Fitting an antibody to a thioredoxin domain

An arginine on a helix is the landmark of this site on a thioredoxin domain-containing protein from Saprospira. The binder is an antibody Fv. Every structure and binding verdict here comes from a computer prediction, not a measurement.

Target: MDKFLYFTQPQCGVCHALLPKLSEFVAEHYPKMELEVIDCMTEPERAAQHNAFSVPLLLVFFEGKEFYRFFGAFSLGELAAQMQRPYQLRFED

Starting design: VH: QVQLVQSGAEVKKPGSSVKVSCKASGYTFTSDEVNWVRQAPGQGLEWMGWIYPGNGNTYYNPKFKGRVTITADKSTSTAYMELSSLRSEDTAVYYCARGIGKPGLAYWGQGTTVTVSS VL: DIVMTQSPDSLAVSLGERATINCRSSQSLSIFFSIDRLEWYQQKPGQPPKLLIYKASNRFSGVPDRFSGSGSGTDFTLTISSLQAEDVAVYYCFHIGVYENTFGGGTKVEIK

Predicted complex (target, then binder):
């Protein structure tokens, strides 16, 4: 499992504003990874399982293991800086 | 042809700093890491850190964190390694090498001898 | 931190005989990803290292067939099936981690 989990909720305006930017960014830069959006109100057990007690929250998984956790005021530039080497090692031989 | 050309030999006093350059050519400089490796006389290879010039991200061997700074100038395709607070134990040949995992460190600079006389 | 331990420190082998060099890691090299990112390098005096083997067992371009890598997890081996005079060198294993890279201590190979 190589994916992003993005936690949101209906009343989170910041979450909804960020999602289209994040979706485009992931599709462009990480085409071998899937982005799954999780609404904490409709999937409270998954939110609890991942300790998603505030939104927005972005989790990054490689081979089923959580590598990164970004919340609140994270930037896509910081995400890119963290992702470059592990993504290259995982997918770009 | 991929080529990494390093700056010339340096003789330094203890407590000073040295900055070694590594000019890259023959590939897209911003698309791969530059790694720094040193070797003291009669000793093994020691990895110091890397930079990814595309975004400026660096990672340092904890043994050198605090004394080593790795930078890159995209306009000249040149990476730099600066080692501060030099000691006699820092006398070594310093190498730059391109990449990781593609397939590995296949391209190396010629090495730069740094001598720290006590 | 991953520690890479090579053995022996030095090895004397007759020309044409088999040389075997071992590298052991303090933890499994596939713990972060499913691939053992273990490499072997050859270094002759006054020269930079040369890549021989990547991903534990893949021979780099131009490396003679007598060089082979094997092993997985924590135990890895470089084998020179028929030692030649030009193979006198120091050999290093090298691990590529998620962020950190680590060399082994090296193994000096000489003609007996």
């Amino acid at each position: 499992m190589d994916k992003f989990l993005y936690f949101t909720q209906p009343q989170c305006g910041v979450c909804h504003a960020l999602l289209p930017k994040l979706s485009e960014f992931v599709a462009e830069h990480y085409p071998k990874m899937e982005l799954e959006v999780i609404d904490c109100m409709t999937e409270p057990e998954r939110a609890a399982q991942h300790n998603a007690f505030s939104v927005p929250l972005l989790l990054v998984f490689f081979e089923g293991k959580e590598f990164y956790r970004f919340f609140g005021a994270f930037s896509l530039g910081e995400l890119a800086a963290q992702m470059q080497r592990p993504y290259q090692l995982r997918f770009e031989d | 042809q991929v080529q990494l050309v390093q700056s010339g030999a340096e003789v330094k006093k203890p407590g000073s700093s040295v900055k070694v350059s590594c000019k890259a050519s023959g590939y897209t400089f911003t698309s791969d890491e530059v790694n720094w490796v040193r070797q003291a006389p009669g000793q093994g290879l020691e990895w110091m850190g890397w930079i990814y010039p595309g975004n400026g991200n660096t990672y340092y061997n904890p043994k050198f964190k605090g004394r080593v700074t790795i930078t890159a100038d995209k306009s000249t395709s040149t990476a730099y390694m600066e080692l501060s607070s030099l000691r006699s134990e820092d006398t070594a040949v310093y190498y730059c090498a391109r990449g990781i995992g593609k397939p590995g460190l296949a391209y190396w600079g010629q090495g730069t001898t740094v001598t720290v006389s006590s | 931190d991953i520690v890479m331990t090579q053995s022996p420190d030095s090895l004397a082998v007759s020309l044409g005989e088999r040389a075997t060099i071992n590298c052991r890691s303090s933890q499994s090299l596939s713990i972060f990803f499913s691939i053992d990112r273990l490499e072997w390098y050859q270094q002759k005096p006054g020269q930079p290292p040369k890549l021989l083997i990547y991903k534990a067992s893949n021979r780099f371009s131009g490396v003679p067939d007598r060089f082979s890598g094997s092993g997985s997890g924590t135990d890895f081996t470089l084998t020179i099936s028929s030692l030649q005079a030009e193979d006198v060198a120091v050999y290093y294993c090298f691990h590529i981690g998620v962020y950190e890279n680590t060399f082994g201590g090296g193994t000096k190979v000489e003609i007996k």

H: and L: mark the antibody's heavy and light chains, each numbered sequentially, and target residues have no prefix. At the start, Arg85 forms a salt bridge with H:Glu33, rests against H:Trp50 and hydrogen-bonds to L:Asn101 and the CDR-L3 backbone. Each round mutates the parent, the best design so far.

Problem: What comes of L:Ile96 to Thr and L:Tyr99 to Gln, both in CDR-L3?

Solution: The pair is predicted to be harmless but no improvement, so the parent stays. Threonine still touches Leu89. Glutamine keeps hydrogen bonds to Tyr68 and Gln82 and adds a backbone bond to Arg85, perhaps offsetting the lost ring contact with Tyr68 and Pro86.

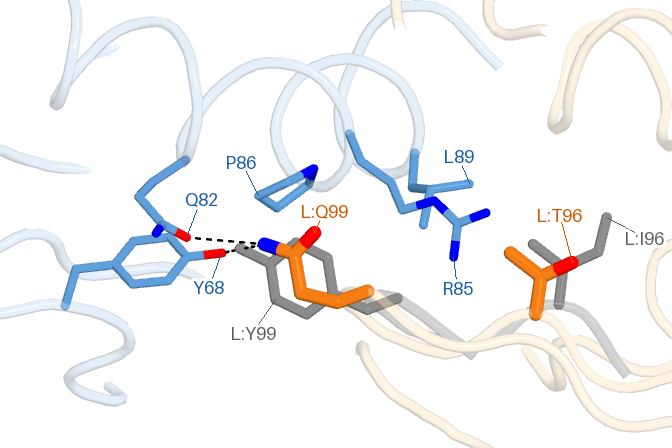
L:Ile96 to Thr and L:Tyr99 to Gln, old side chains gray and new orange, with target Tyr68, Gln82, Arg85 and Leu89 in blue. Only one of the repeated predictions is pictured each time, with dashes for its possible hydrogen bonds; the discussion ignores those that don't recur across predictions.

Problem: What about H:Glu33 to Phe in CDR-H1, with L:Gly97 to His in CDR-L3?

Solution: This is expected to reduce affinity sharply. The complex cannot be modelled reliably, so the new contacts are unknown. Phenylalanine cannot replace the salt bridge to Arg85, and histidine may crowd the spot where glycine's backbone bonds to that arginine.

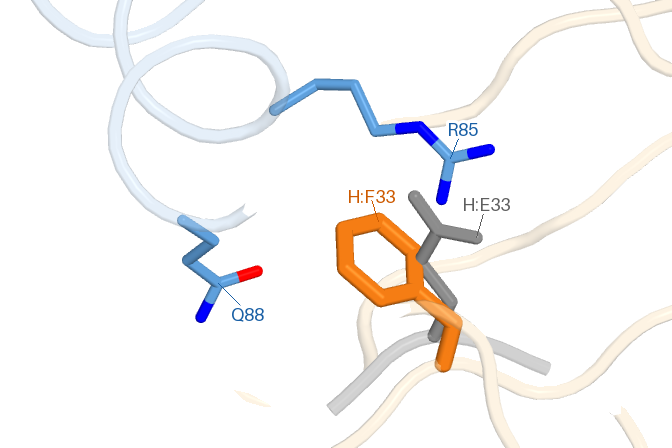
H:Glu33 to Phe beside Arg85 and Gln88.

Problem: How does H:Tyr52 to His in CDR-H2 fare with L:Asn101 to Gly in CDR-L3?

Solution: The combination is predicted to be harmful. Histidine keeps tyrosine's contact with Gln84 and adds a hydrogen bond. Glycine, however, gives up asparagine's bond to Arg85, while L:Tyr99 releases Gln82 and L:Ile96 leaves Leu89, suggesting a loosened loop.

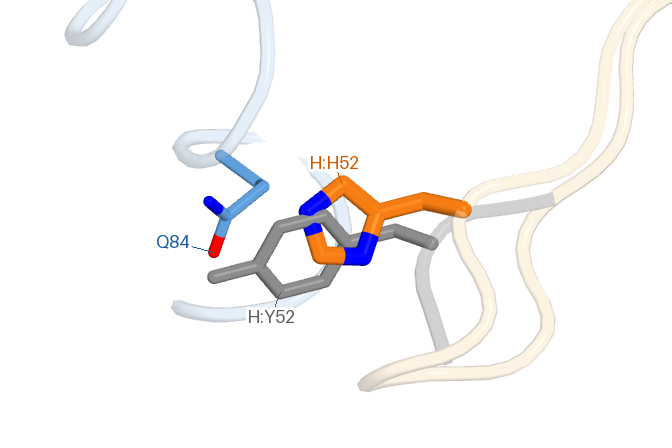
H:Tyr52 to His next to Gln84.

Problem: What follows from H:Trp50 to Gly in CDR-H2 and H:Gly101 to Arg in CDR-H3?

Solution: Reduced affinity is expected. Where glycine only grazes Asp93, the new arginine lies against Glu92 and bonds to its backbone. Even with H:Tyr59 moving onto Arg85, that apparently cannot repay the loss of tryptophan's broad ring there.

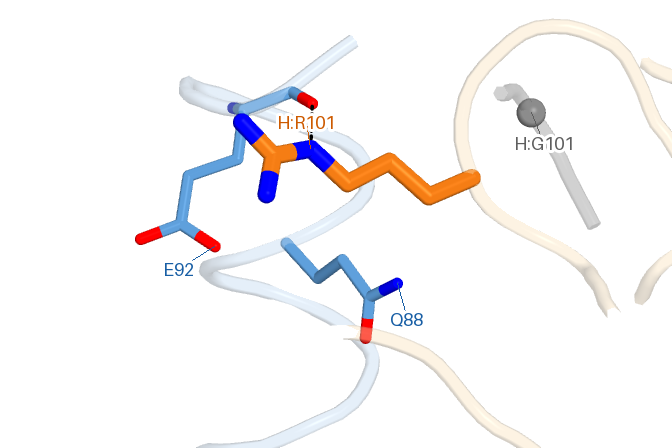
H:Gly101 to Arg with Gln88 and Glu92.

Problem: What happens with H:Glu33 to Ile, plus L:Ser34 to Arg in CDR-L1?

Solution: These mutations are predicted to be very harmful, and no dependable structure emerges. Serine's side-chain bond to Glu63 is given up, and Arg85 again loses its acidic partner. That shared loss points to H:Glu33, though it is never mutated alone.

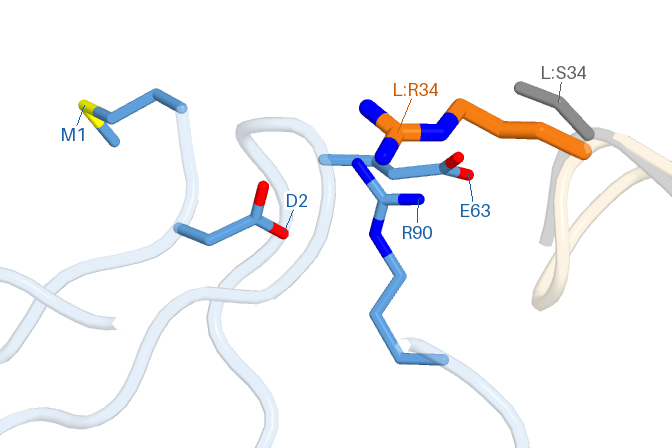
L:Ser34 to Arg, overlaid on the parent's pose near Glu63 and Arg90.

Problem: What do H:Gly101 to His and L:Asn101 to Trp do?

Solution: A large drop in affinity is expected, with the antibody's placement left uncertain. The glycine has little contact to lose, whereas the asparagine bonds to Arg85 in a space that may not admit tryptophan.

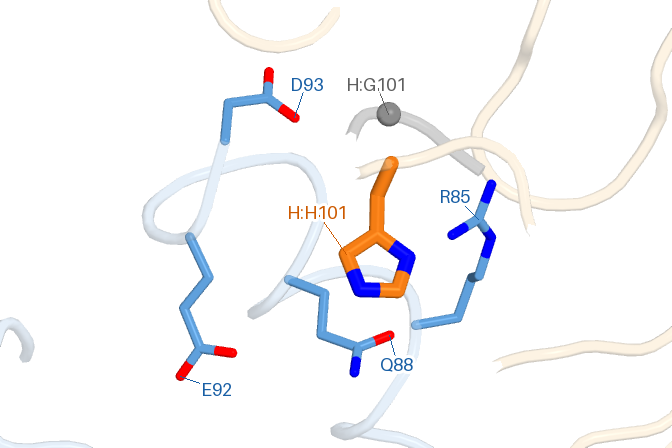
H:Gly101 to His among Arg85, Gln88, Glu92 and Asp93.

Problem: How about H:Gly101 to Leu and H:Lys102 to Arg, neighbours in CDR-H3?

Solution: The pair is expected to enhance affinity, and this design becomes the parent. Leucine reaches Gln88 and Asp93, while arginine drops lysine's contact with Glu92. H:Ile100 leaves Arg85, but H:Tyr52 gains a hydrogen bond to Gln88 and H:Asn57 gains one to Gln84. A closer fit along the helix may explain the benefit.

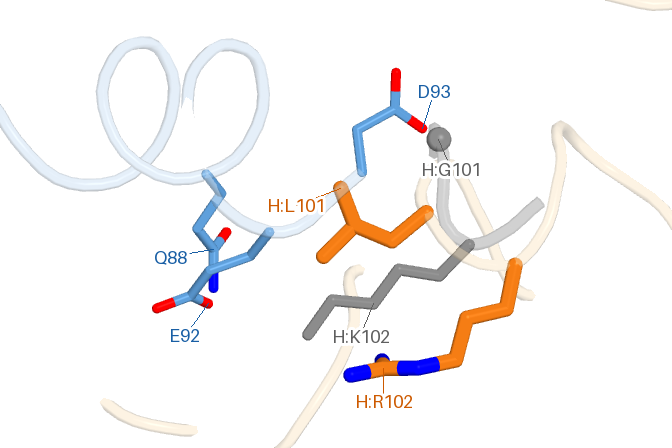
H:Gly101 to Leu and H:Lys102 to Arg with Gln88, Glu92 and Asp93.

Problem: What is the effect of H:Tyr52 to Ile, with H:Ile100 to Pro in CDR-H3?

Solution: It is predicted to be strongly harmful. H:Ile52 still meets Gln84 but, lacking tyrosine's reach and hydroxyl, loses Gln88. Proline also surrenders the hydrophobic contact with Leu89.

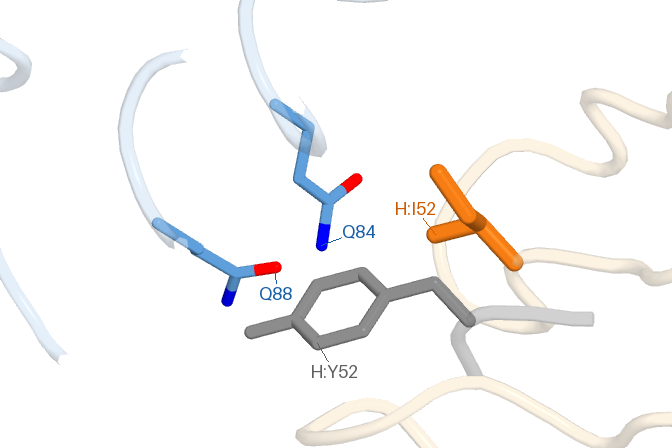
H:Tyr52 to Ile beside Gln84 and Gln88.

Problem: How does CDR-L1 respond to L:Ser30 to Gly and L:Arg37 to Ile?

Solution: Affinity is expected to fall. Neither new residue holds on to the target. Serine only brushes Lys65, so the likelier cost is the arginine, which pairs with Asp93, leans on Leu89 and bonds to its backbone.

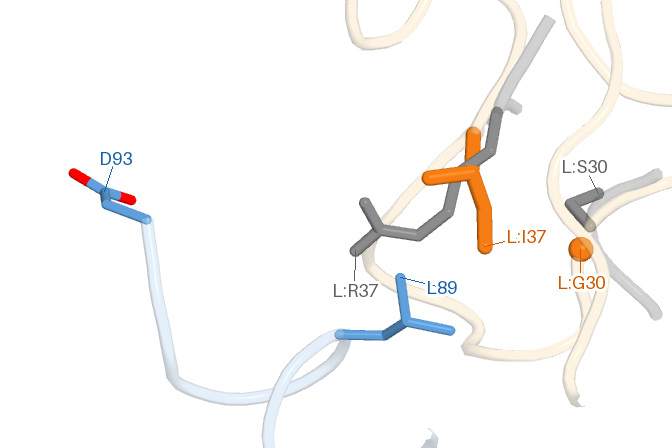
L:Ser30 to Gly and L:Arg37 to Ile with Leu89 and Asp93.

Problem: What about L:Ile31 to Lys and L:Phe32 to Tyr in the same loop?

Solution: Together they are predicted to be helpful, and both carry forward into a new parent. Lysine preserves the backbone bond to Lys65, and tyrosine preserves the aromatic contact with Phe67. The addition is a backbone bond from L:Ser30 to Lys65, so the loop may simply sit better.

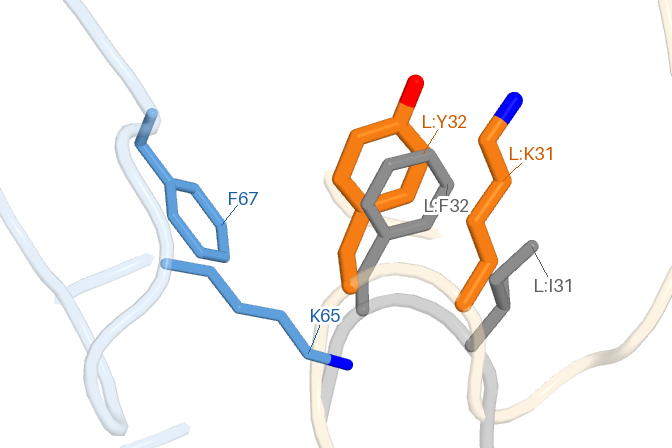
L:Ile31 to Lys and L:Phe32 to Tyr near Lys65 and Phe67.

Problem: Where do L:Tyr32 to Glu and L:Asn101 to Lys lead?

Solution: They are expected to reduce affinity greatly. Without a trustworthy model of the complex, chemistry offers only guesses: glutamate removes the ring against Phe67, and lysine puts a positive charge beside the positive Arg85.

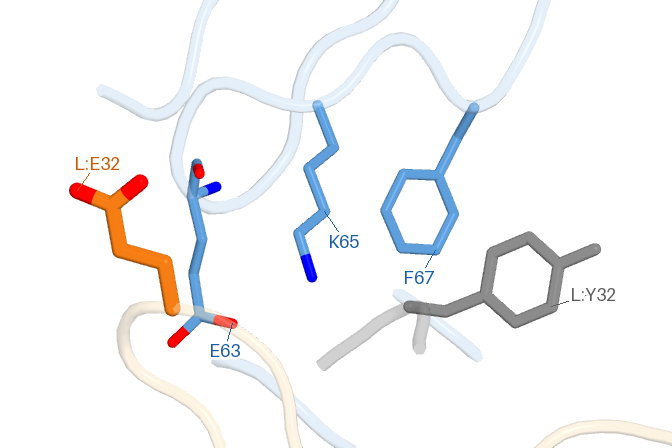
L:Tyr32 to Glu, overlaid on the parent's pose with Glu63, Lys65 and Phe67.

Problem: What results from H:Asn57 to Lys in CDR-H2 and H:Leu101 to Met?

Solution: The prediction is that they are harmful. Methionine extends leucine's Gln88 contact to Leu89 and Glu92. Lysine still touches Ala81 but loses asparagine's hydrogen bonds to Gln84 and the Ala81 backbone, which may matter more.

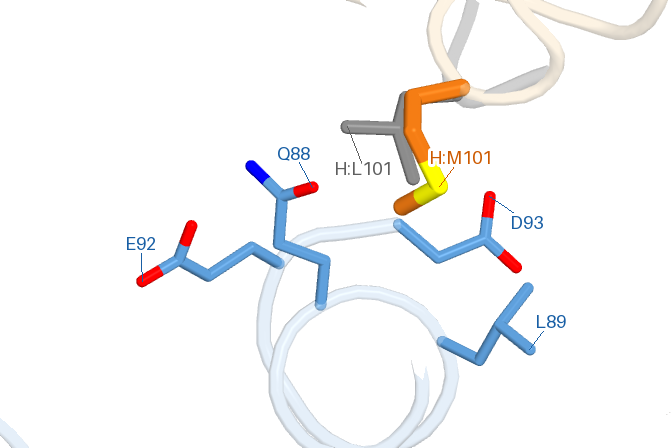
H:Leu101 to Met among Gln88, Leu89, Glu92 and Asp93.

Problem: And H:Asn57 to Thr, with L:Glu100 to Lys in CDR-L3?

Solution: Much lower affinity is expected. Threonine sits against Ala81 and Gln84 without asparagine's hydrogen bonds. Lysine loses glutamate's faint contact with Arg85, and reversing the charge near that arginine may add a penalty. Bonds from H:Tyr52 to Gln88, L:Ser30 to Lys65 and L:Val98 to Arg85 also disappear.

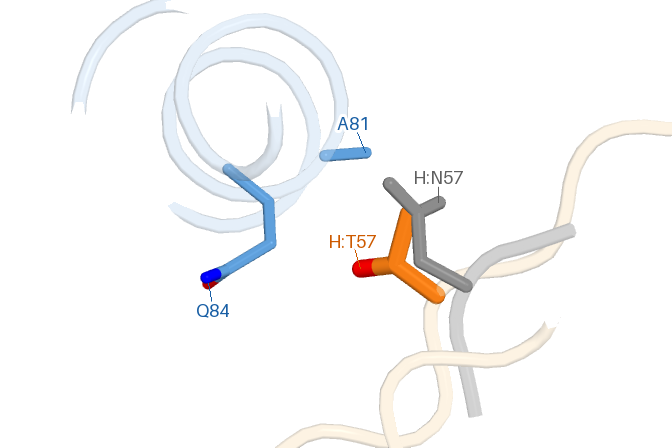
H:Asn57 to Thr next to Ala81 and Gln84.

Problem: How do H:Tyr52 to Val and H:Leu101 to Phe fare?

Solution: This round is predicted to be harmful. Phenylalanine keeps Gln88 and reaches Leu89, which H:Ile100 vacates. Valine, like isoleucine earlier, retains Gln84 but loses tyrosine's contact and hydrogen bond with Gln88, a plausible cause.

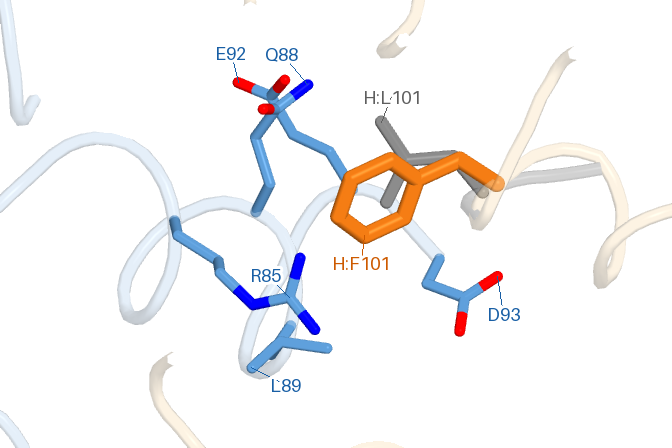
H:Leu101 to Phe with Arg85, Gln88, Leu89, Glu92 and Asp93.

Problem: What if H:Leu101 to Phe comes with L:Phe33 to Gly in CDR-L1?

Solution: The change is expected to reduce affinity. H:Phe101 adds Arg85 and Leu89 to its Gln88 contact, but glycine removes a ring nestled among Phe62, Phe67, Pro86, Leu89 and Arg90. L:Ile35 partly covers this largely hydrophobic patch, apparently not well enough.

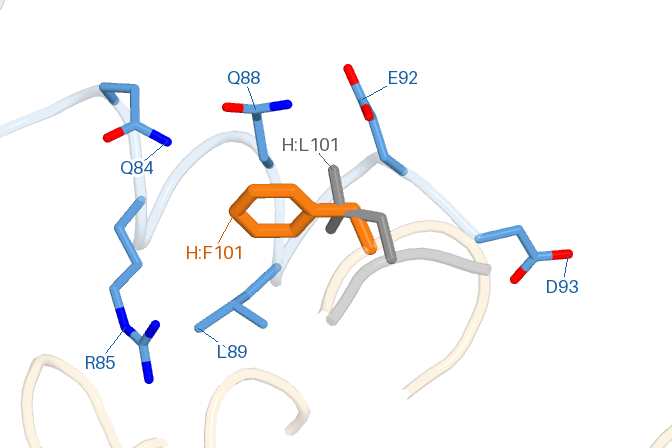
H:Leu101 to Phe amid target residues including Arg85, Gln88 and Leu89.

Problem: What comes of pairing H:Ile100 to Pro with H:Leu101 to Phe?

Solution: Affinity is expected to stay about level, and the parent is kept. Proline only skims Leu89, but phenylalanine now touches it alongside Gln88 and may compensate. This hints that the earlier losses involving these mutations owe more to changing H:Tyr52 or L:Phe33.

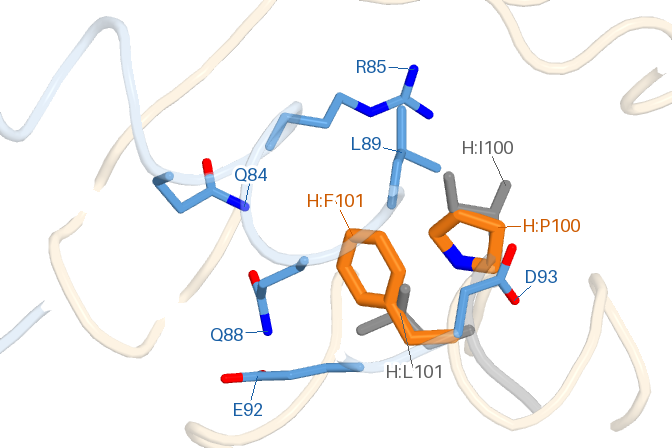
H:Ile100 to Pro and H:Leu101 to Phe near Arg85, Gln88, Leu89 and Asp93.

The best design overall carries H:Gly101 to Leu, H:Lys102 to Arg, L:Ile31 to Lys and L:Phe32 to Tyr. Its interface is confidently modelled, and it is predicted to bind far better than the start.

Final design: VH: QVQLVQSGAEVKKPGSSVKVSCKASGYTFTSDEVNWVRQAPGQGLEWMGWIYPGNGNTYYNPKFKGRVTITADKSTSTAYMELSSLRSEDTAVYYCARGILRPGLAYWGQGTTVTVSS VL: DIVMTQSPDSLAVSLGERATINCRSSQSLSKYFSIDRLEWYQQKPGQPPKLLIYKASNRFSGVPDRFSGSGSGTDFTLTISSLQAEDVAVYYCFHIGVYENTFGGGTKVEIK

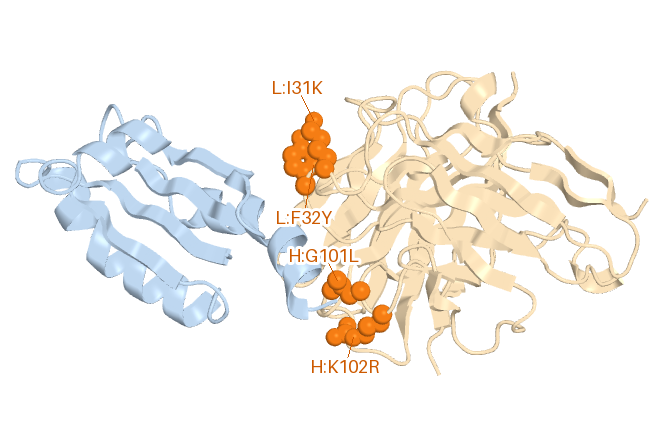
The final complex, target pale blue and antibody pale orange, with side chains that differ from the start as orange spheres.

Because the mutations come in pairs, lessons about single positions remain inferences. The predictions favor surrounding Arg85 with an acid at H:33, a broad ring at H:50 and a small amide at L:101. Along the same helix, they favor hydrogen bonds from H:Tyr52 to Gln88 and from H:Asn57 to Ala81 and Gln84, with hydrophobic side chains at H:100 and H:101 covering Leu89 and Gln88. In CDR-L1, they favor aromatic rings at L:32 and L:33 for the patch around Phe67, a backbone positioned to bond with Lys65, and an arginine at L:37 facing Asp93. They weigh against extra bulk or positive charge at L:101, shrinking interface rings to glycine, and trading well-placed hydrogen bonds for surface contact alone.